# Substitutions in a minibinder against a Dokdonia STAS/SEC14 protein

The target was a STAS/SEC14 domain-containing protein from an unclassified Dokdonia: MSIRELKSLEEIETIYHLDIGSVTMFKNYLVTEFKEGVLLDTKNYQYLASLIKDHFEHLDTFGYISNRLNAYAVVPTALMNTEPFNIPKAKVAIVSYNETSKRSSIFESKFYPFKPEIFDNLPNAVAWVTSDELITNC

The starting design was a 64-residue minibinder: NHFFKSAEEVIRLLKMAEDNRDDIIDSAKKGKINKADGKKALAQNRLAVEVLTKELKMFLAEEQ

A model of the two together, with the target as the first chain:
């Protein structure tokens, strides 16, 4: 399920249509929905990191949801050095829709300087990243 | 400085990478994932092994 199927347009602050896919920005969280067959690397992640900074740099924390509707790959070093891009401030969720994707996401997450939470549905991931921290982050 | 905590952690992750590779291959053979997705997952797995191997060599060099 796409984030646009779950949330009304009135709740969305900005949508970025990048070469690698869509990034949907809310007040205190974002959802990535990347295209089938993308290879996510340091170069194309750097641009995303700059967008995240522009939208969320003044918050204490924010939500980051990787909604994996399509199969794509991540270069392991892409997220290993994310400190300059404020990712360490995020509640990070990965939504995986099958067991192979889930196991791959768990292994991939070992290369991150943060601990993502793995979900099998988008509504639970949104609920988790937007819990009480939305009320306290202003 | 090291991204991973120890040589023991890196060795454990190399074992996990082997299991992950076998899972991808088995899933593709059984039609649980398509071949294009399997190839991309294997490429990611190979890059992870390269990173882990580099880190292990650094740890072992320090132990001399």
């Amino acid at each position: 399920m796409s984030i646009r199927e779950l949330k009304s347009l009135e709740e969305i602050e900005t949508i970025y249509h990048l070469d690698i896919g869509s990034v949907t920005m809310f007040k205190n969280y974002l959802v990535t929905e990347f295209k089938e067959g993308v290879l996510l690397d340091t170069k194309n992640y750097q641009y995303l990191a700059s967008l995240i900074k522009d939208h969320f740099e003044h918050l204490d924390t924010f939500g980051y949801i990787s909604n994996r509707l399509n199969a794509y790959a991540v270069v392991p070093t892409a997220l290993m050095n994310t400190e300059p891009f404020n990712i360490p401030k995020a509640k990070v969720a990965i939504v995986s829709y099958n067991e192979t994707s889930k196991r791959s996401s768990i292994f991939e997450s070992k290369f991150y300087p943060f601990k993502p939470e793995i979900f099998d549905n988008l509504p639970n991931a949104v609920a988790w990243v937007t819990s009480d921290e939305l009320i306290t982050n202003c | 400085n090291h991204f991973f905590k120890s040589a023991e952690e890196v060795i454990r992750l190399l074992k996990m990478a082997e299991d992950n590779r076998d899972d991808i291959i088995d899933s593709a053979k059984k039609g649980k994932i398509n071949k294009a997705d399997g190839k991309k997952a294997l490429a990611q797995n190979r890059l992870a092994v390269e990173v882990l191997t580099k880190e292990l060599k650094m740890f072992l060099a320090e132990e001399q």

The site centered on the target's helical residues Phe107 and Phe111, with Thr100, Arg103 and Lys110 nearby. Target loops contributed Glu36, Gly37, Met80 and the stretch from Ala71 to Pro76. The binder met this surface with two helices and several loop residues. All structures here were computed, and every outcome is a prediction drawn from a modeled interface, not a measurement.

## Round 1: Ser27His and Leu52Val

Ser27His replaced a serine hydrogen-bonded to target Thr100, and Leu52Val shortened a leucine resting on target Phe111. The pair underperformed the starting design in silico. No reliable pose emerged, leaving it unclear which substitution was responsible.

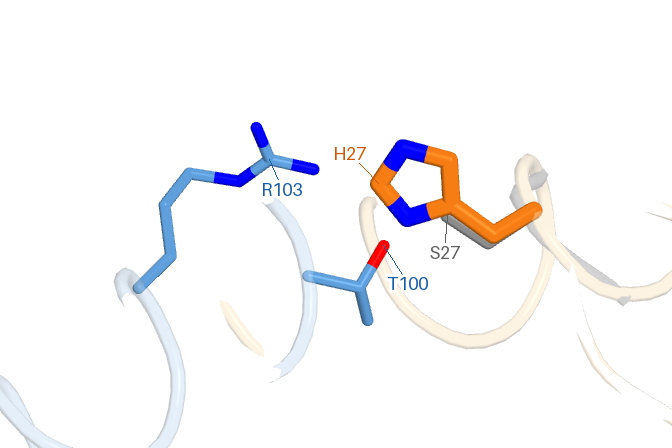
Ser27His overlaid on the earlier pose near target Thr100 and Arg103, with the old side chain gray, the new one orange and target residues blue. Throughout, dashed lines are the polar contacts of just the one model drawn; a bond that most other predictions lack is treated as absent in the text.

## Round 2: Leu52Phe

Leu52Phe alone put a ring in place of the leucine against target Phe111. The calculation disfavored it and could not place the binder with confidence. A rigid aromatic group may fit this space less well than a branched aliphatic one.

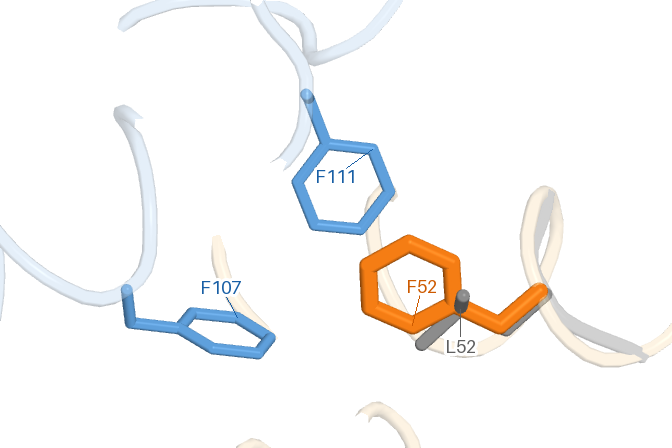
Leu52Phe superimposed on the earlier pose, beside target Phe107 and Phe111.

## Round 3: Met16Leu and Ile33Thr

Met16Leu altered a first-helix contact with target Phe107 and Lys110, while Ile33Thr altered a loop contact with target Thr100. The predicted result was essentially unchanged, and neither was kept. Both new side chains only grazed the target, suggesting that the original packing at these positions was not decisive.

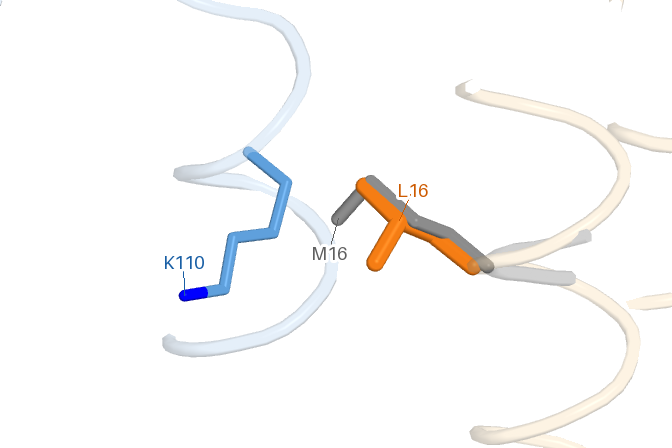
Met16Leu near target Lys110, with the old binder overlaid on the new pose.

## Round 4: Met16Glu and Ala17Leu

Met16Glu and Ala17Leu changed neighbors that both lay against target Phe107. This variant was disfavored by the calculation and had no dependable pose. A charge beside the aromatic ring, or crowding by the larger leucine, could have been responsible.

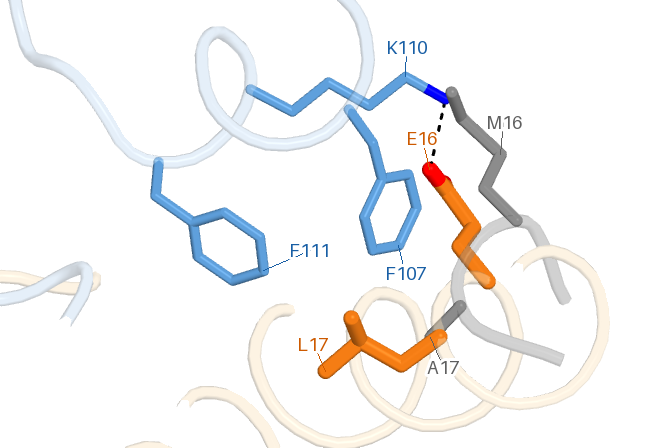
Met16Glu and Ala17Leu with target Phe107, Lys110 and Phe111.

## Round 5: Ala17Pro and Leu52Gly

Ala17Pro replaced the alanine on target Phe107, and Leu52Gly removed the side chain on target Phe111. In silico, the pair underperformed badly, and its placement was uncertain. Both helices may have suffered, since proline interrupts backbone hydrogen bonding and glycine adds flexibility.

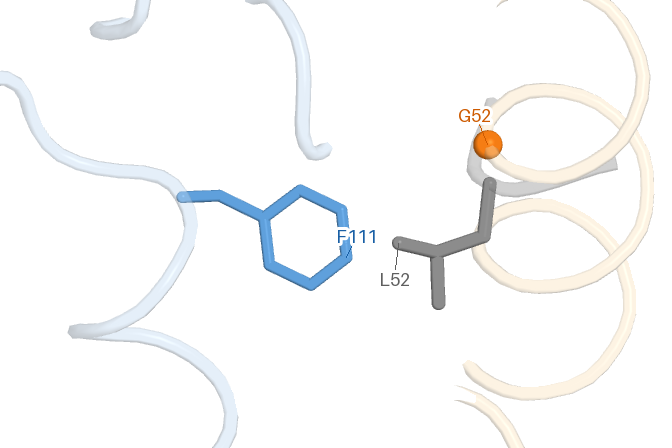
Leu52Gly laid over the earlier pose, next to target Phe111.

## Round 6: Ala48Thr and Val51Met

In the second helix, Ala48Thr changed a residue touching target Phe107 and Phe111, and Val51Met one touching target Met80 and Phe111. The calculation disfavored the combination. Without a trustworthy pose, threonine's weak helix preference and methionine's extra length remained only possible explanations.

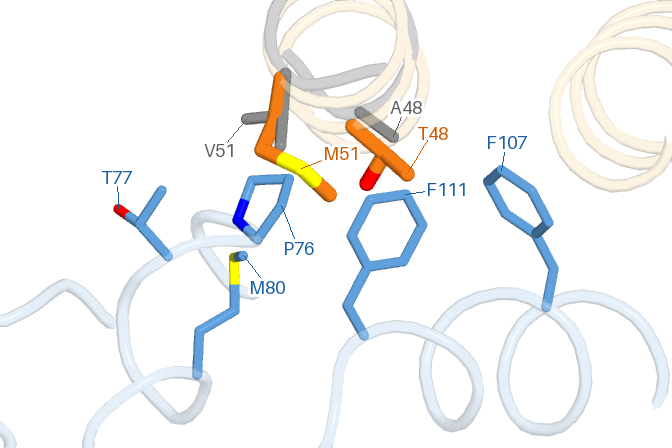
Ala48Thr and Val51Met on the earlier pose, among target Pro76, Met80, Phe107 and Phe111.

## Round 7: Ala48Glu and Leu52Ile

Ala48Glu and Leu52Ile replaced two residues that shared target Phe111. The variant came out about level with the current lead and was not retained. Binder Glu48 reached target Pro76 and Ile52 touched both central phenylalanines, but binder Gln44 lost its hydrogen bond to target Glu108. Gains and losses may have canceled.

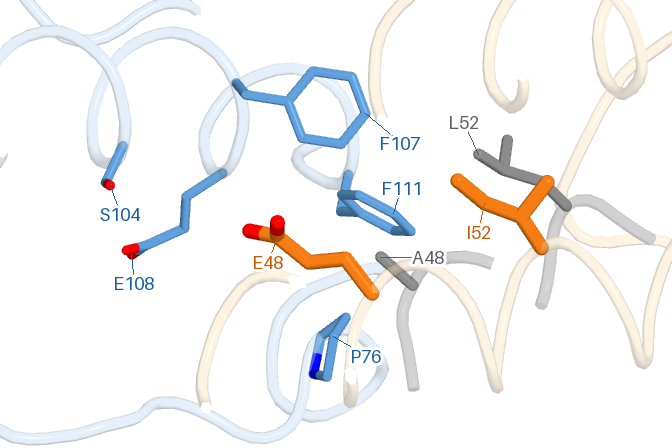
Ala48Glu and Leu52Ile facing target Pro76, Phe107, Glu108 and Phe111.

## Round 8: Ser27Thr and Ala48Tyr

Ser27Thr added a methyl group to the partner of target Thr100, and Ala48Tyr enlarged the alanine on target Phe107 and Phe111. The calculation showed no clear preference, so the current lead stayed. Binder Tyr48 added contacts with target Pro76 and Glu108, while Thr27 made no lasting contact. Position 48 apparently had room for a ring, though losses elsewhere may have offset any benefit.

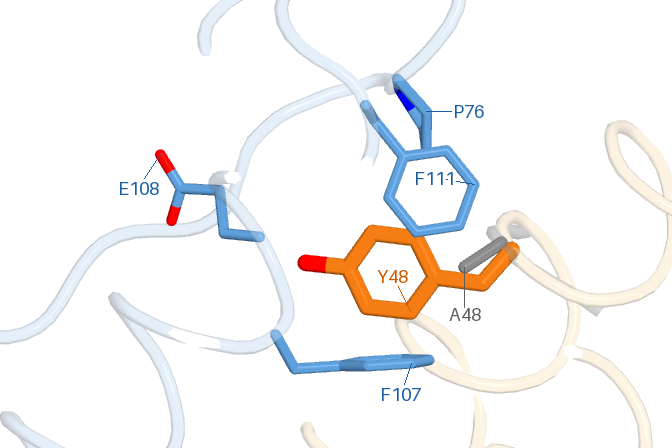
Ala48Tyr with target Pro76, Phe107, Glu108 and Phe111.

## Round 9: Asp37Val and Leu52Trp

Asp37Val removed an acid lying against target Ala71 and near target Glu36, while Leu52Trp enlarged the contact residue for target Phe111. The pair was strongly disfavored by the calculation, with no credible pose. Excess bulk at position 52 would agree with round 2, although valine's role was not separated.

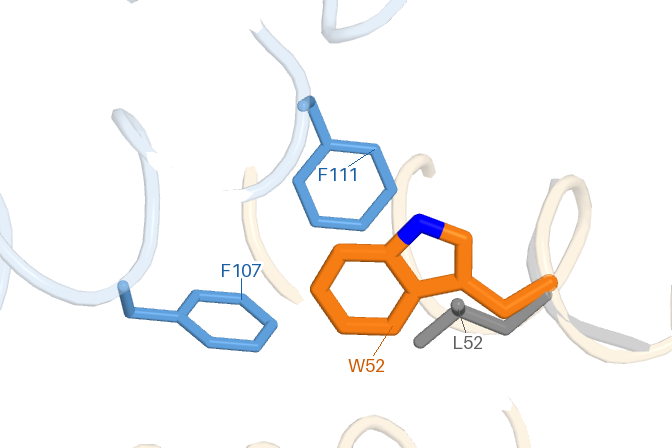
Leu52Trp overlaid on the earlier pose, near target Phe107 and Phe111.

## Round 10: Ala48Asp

Ala48Asp introduced a charge where alanine met target Phe107 and Phe111. It underperformed in silico and yielded no settled pose. Glutamate had been tolerated here alongside Leu52Ile, so charge alone seemed an incomplete explanation. The shorter aspartate may hold its charge closer to the nonpolar surface, and it also suits helices less well.

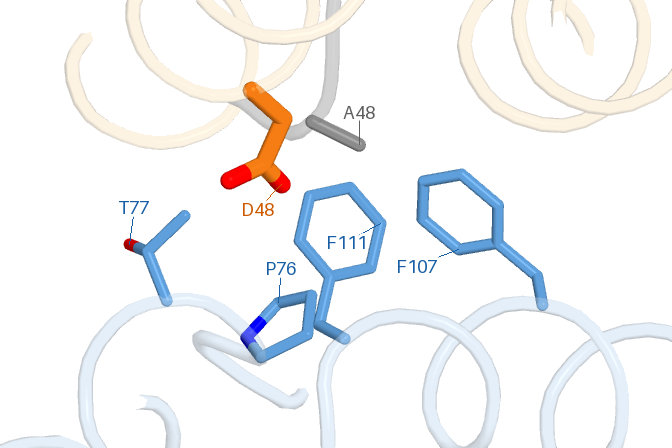
Ala48Asp among target Pro76, Thr77, Phe107 and Phe111.

## Round 11: Asp37Tyr and Lys40Gln

Asp37Tyr replaced the acid near target Glu36 and Ala71, and Lys40Gln replaced a lysine resting on target Gly37. Together they outperformed the starting design in silico by a wide margin, and this variant became the current lead.

Binder Tyr37 lay against target Ala71 and Ser101, and Gln40 against target Gly37 and Tyr72. Relief of repulsion between the two acids, plus broader packing, plausibly explained the gain, but neither substitution was tested alone.

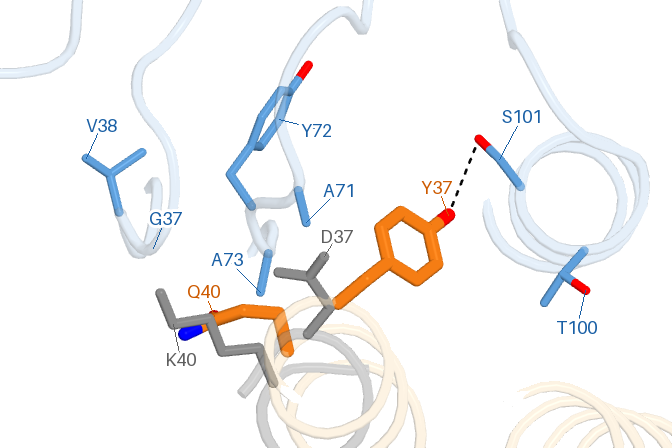
Asp37Tyr and Lys40Gln with target Gly37, Ala71, Tyr72 and Ser101.

## Round 12: Gln40Tyr and Leu52Pro

Gln40Tyr changed the glutamine on target Gly37 and Tyr72, and Leu52Pro the leucine on target Phe111. The calculation heavily disfavored the result. Although binder Tyr40 touched more of the target's loops, Pro52 made only glancing contact and binder Phe3 lost much of its packing. Proline probably distorted the second helix, masking any effect of the tyrosine.

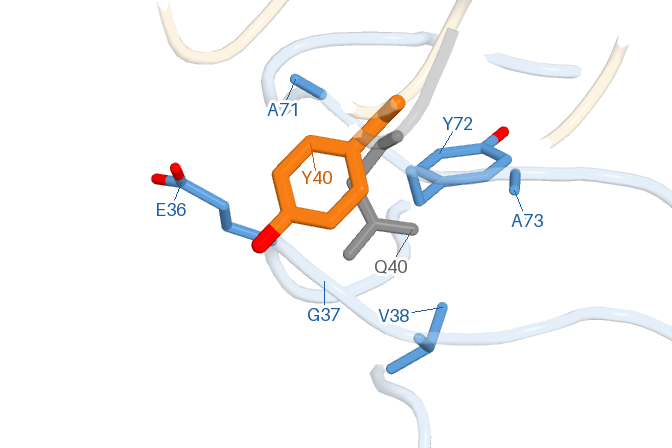
Gln40Tyr beside target Glu36, Gly37, Ala71 and Tyr72.

## Round 13: Asn34Ser

Asn34Ser shortened a residue in the loop between the binder's helices that had no consistent target contact. It was favored by the calculation and carried forward. Binder Ser34 touched and hydrogen-bonded to target Glu36, and the backbone of binder Lys32 gained a hydrogen bond to target Asn98, although binder Asn20 lost one to target Ser104. The small hydroxyl donor probably suited the target's carboxylate.

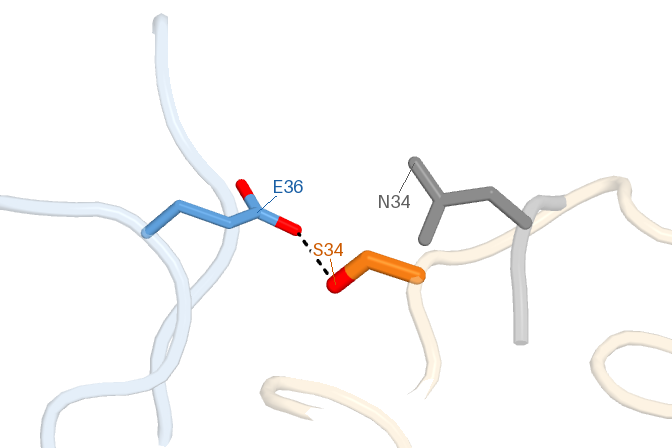
Asn34Ser next to target Glu36.

## Round 14: Tyr37Gln

Tyr37Gln removed the ring that now lay across target Ala71, Tyr72 and Ser101. The variant underperformed the current lead in silico. Glutamine kept only the Ala71 contact, and the hydrogen bonds from binder Lys32 and Ser34 disappeared. This single change suggested that the ring both supplied packing and helped position the adjoining loop.

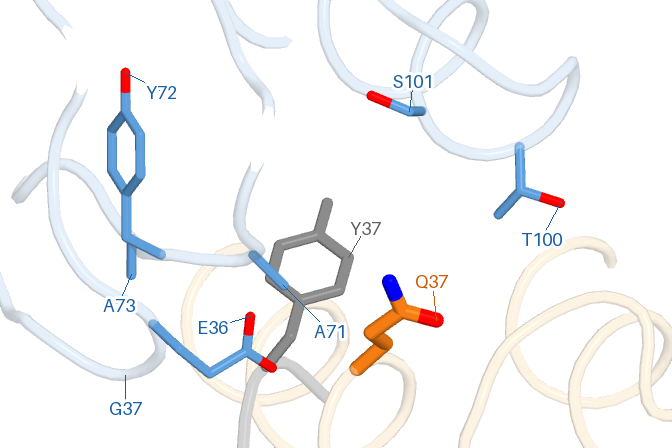
Tyr37Gln with target Glu36, Ala71, Tyr72 and Ser101.

## Round 15: Ser27Ala and Lys32Phe

Ser27Ala removed the hydroxyl beside target Thr100, and Lys32Phe changed the loop residue whose backbone bonded to target Asn98. In silico, the pair underperformed severely. Binder Ala27 still touched Thr100 but made no hydrogen bond, and Phe32 found no steady partner. Losing the Thr100 bond had been tolerated in round 8, so a disturbed loop may have contributed, but the contacts did not fully explain so large a drop.

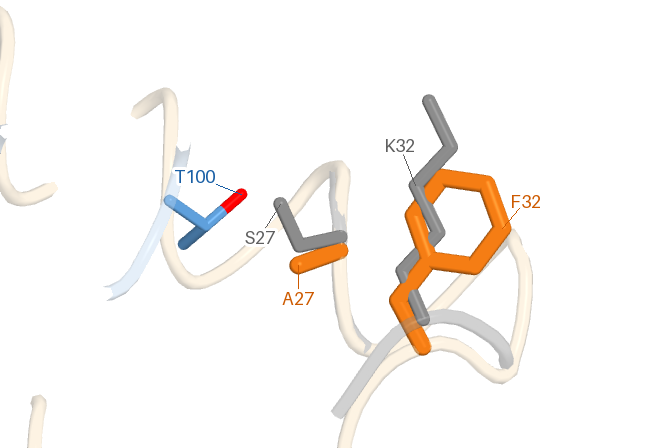
Ser27Ala and Lys32Phe shown with target Thr100.

## Round 16: Phe4Trp and Tyr37Phe

Phe4Trp enlarged a loop residue on target Phe111, while Tyr37Phe took the hydroxyl off the ring on target Ala71, Tyr72 and Ser101. The calculation favored this variant, which became the current lead.

Binder Trp4 kept its contact, reached target Met80 and hydrogen-bonded to the backbone of target Lys110. Binder Phe37 retained Ala71 and Tyr72, while the bond from binder Lys32 to target Asn98 was lost. The indole's larger surface and NH donor offered a likely explanation, though the two substitutions were not separated.

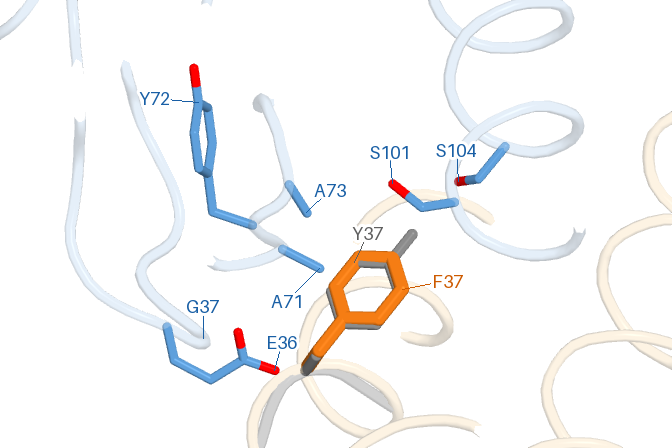
Tyr37Phe among target Ala71, Tyr72, Ala73 and Ser101.

## Round 17: Gln40Leu and Gln44Trp

Gln40Leu replaced a glutamine now touching target Leu39. Gln44Trp replaced one that lay along target Ala73, Val74 and Pro76 and hydrogen-bonded to the Val74 backbone. The pair was sharply disfavored by the calculation.

Binder Trp44 kept that bond and reached target Phe107, Glu108 and Phe111, while Leu40 met target Gly37, Tyr72 and Ala73. However, binder Ser34 lost target Glu36, and binder Ala48 lost target Pro76. The added bulk may have shifted the binder, gaining local contacts at the expense of overall fit.

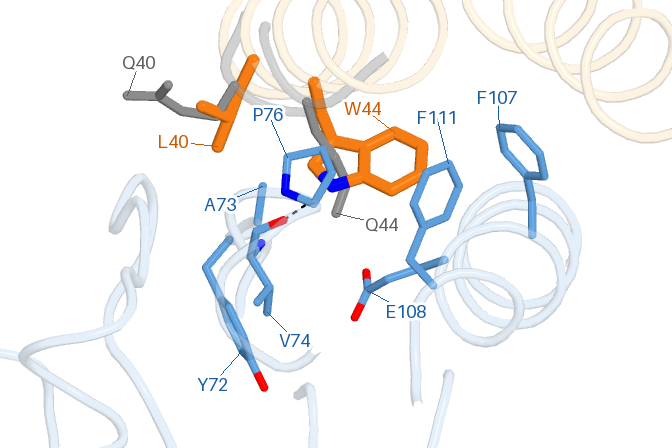
Gln40Leu and Gln44Trp with target Tyr72, Val74, Pro76 and Phe107.

## The final design and what the target wants

The best design came from round 16 and far outperformed the start in silico. Relative to the start, it carried Phe4Trp, Asn34Ser, Asp37Phe and Lys40Gln: NHFWKSAEEVIRLLKMAEDNRDDIIDSAKKGKISKAFGKQALAQNRLAVEVLTKELKMFLAEEQ

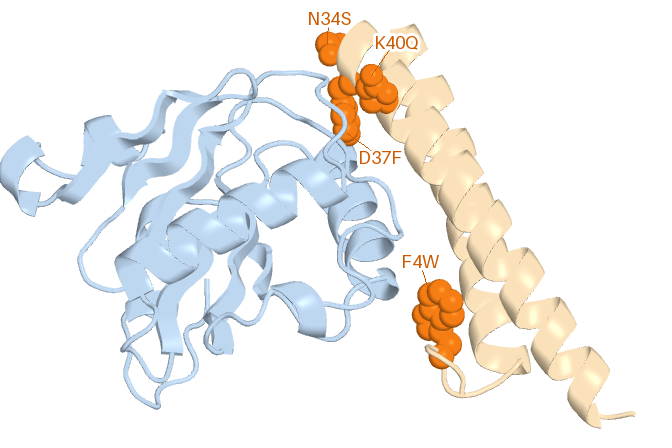
The whole final complex, with the target pale blue, the binder pale orange and side chains that differ from the start as orange spheres.

The predictions favor a largely nonpolar cover over target Phe107, Phe111 and Met80. Binder Phe3 and Trp4 supply aromatic rings, while Met16, Ala17, Asn20, Ala48, Val51 and Leu52 pack from the helices. Position 52 appears to need a leucine-sized aliphatic side chain. Alanine suffices at 48, although glutamate and tyrosine were tolerated in paired substitutions.

Along the target's loops, the predictions favor an aromatic ring at binder position 37, a small hydrogen-bond donor at 34 for target Glu36, and glutamines at 40 and 44. Binder Ser27 and Lys32 are best retained, and binder Asp23 provides a modeled salt bridge to target Arg103.

They argue against an acid near target Glu36, aspartate at binder position 48, aromatics at 52, proline or glycine within the helices, and bulky hydrophobic residues at 40 and 44 together. Much of this evidence came from paired substitutions, so the firmest guidance is from the single changes at positions 34, 37, 48 and 52.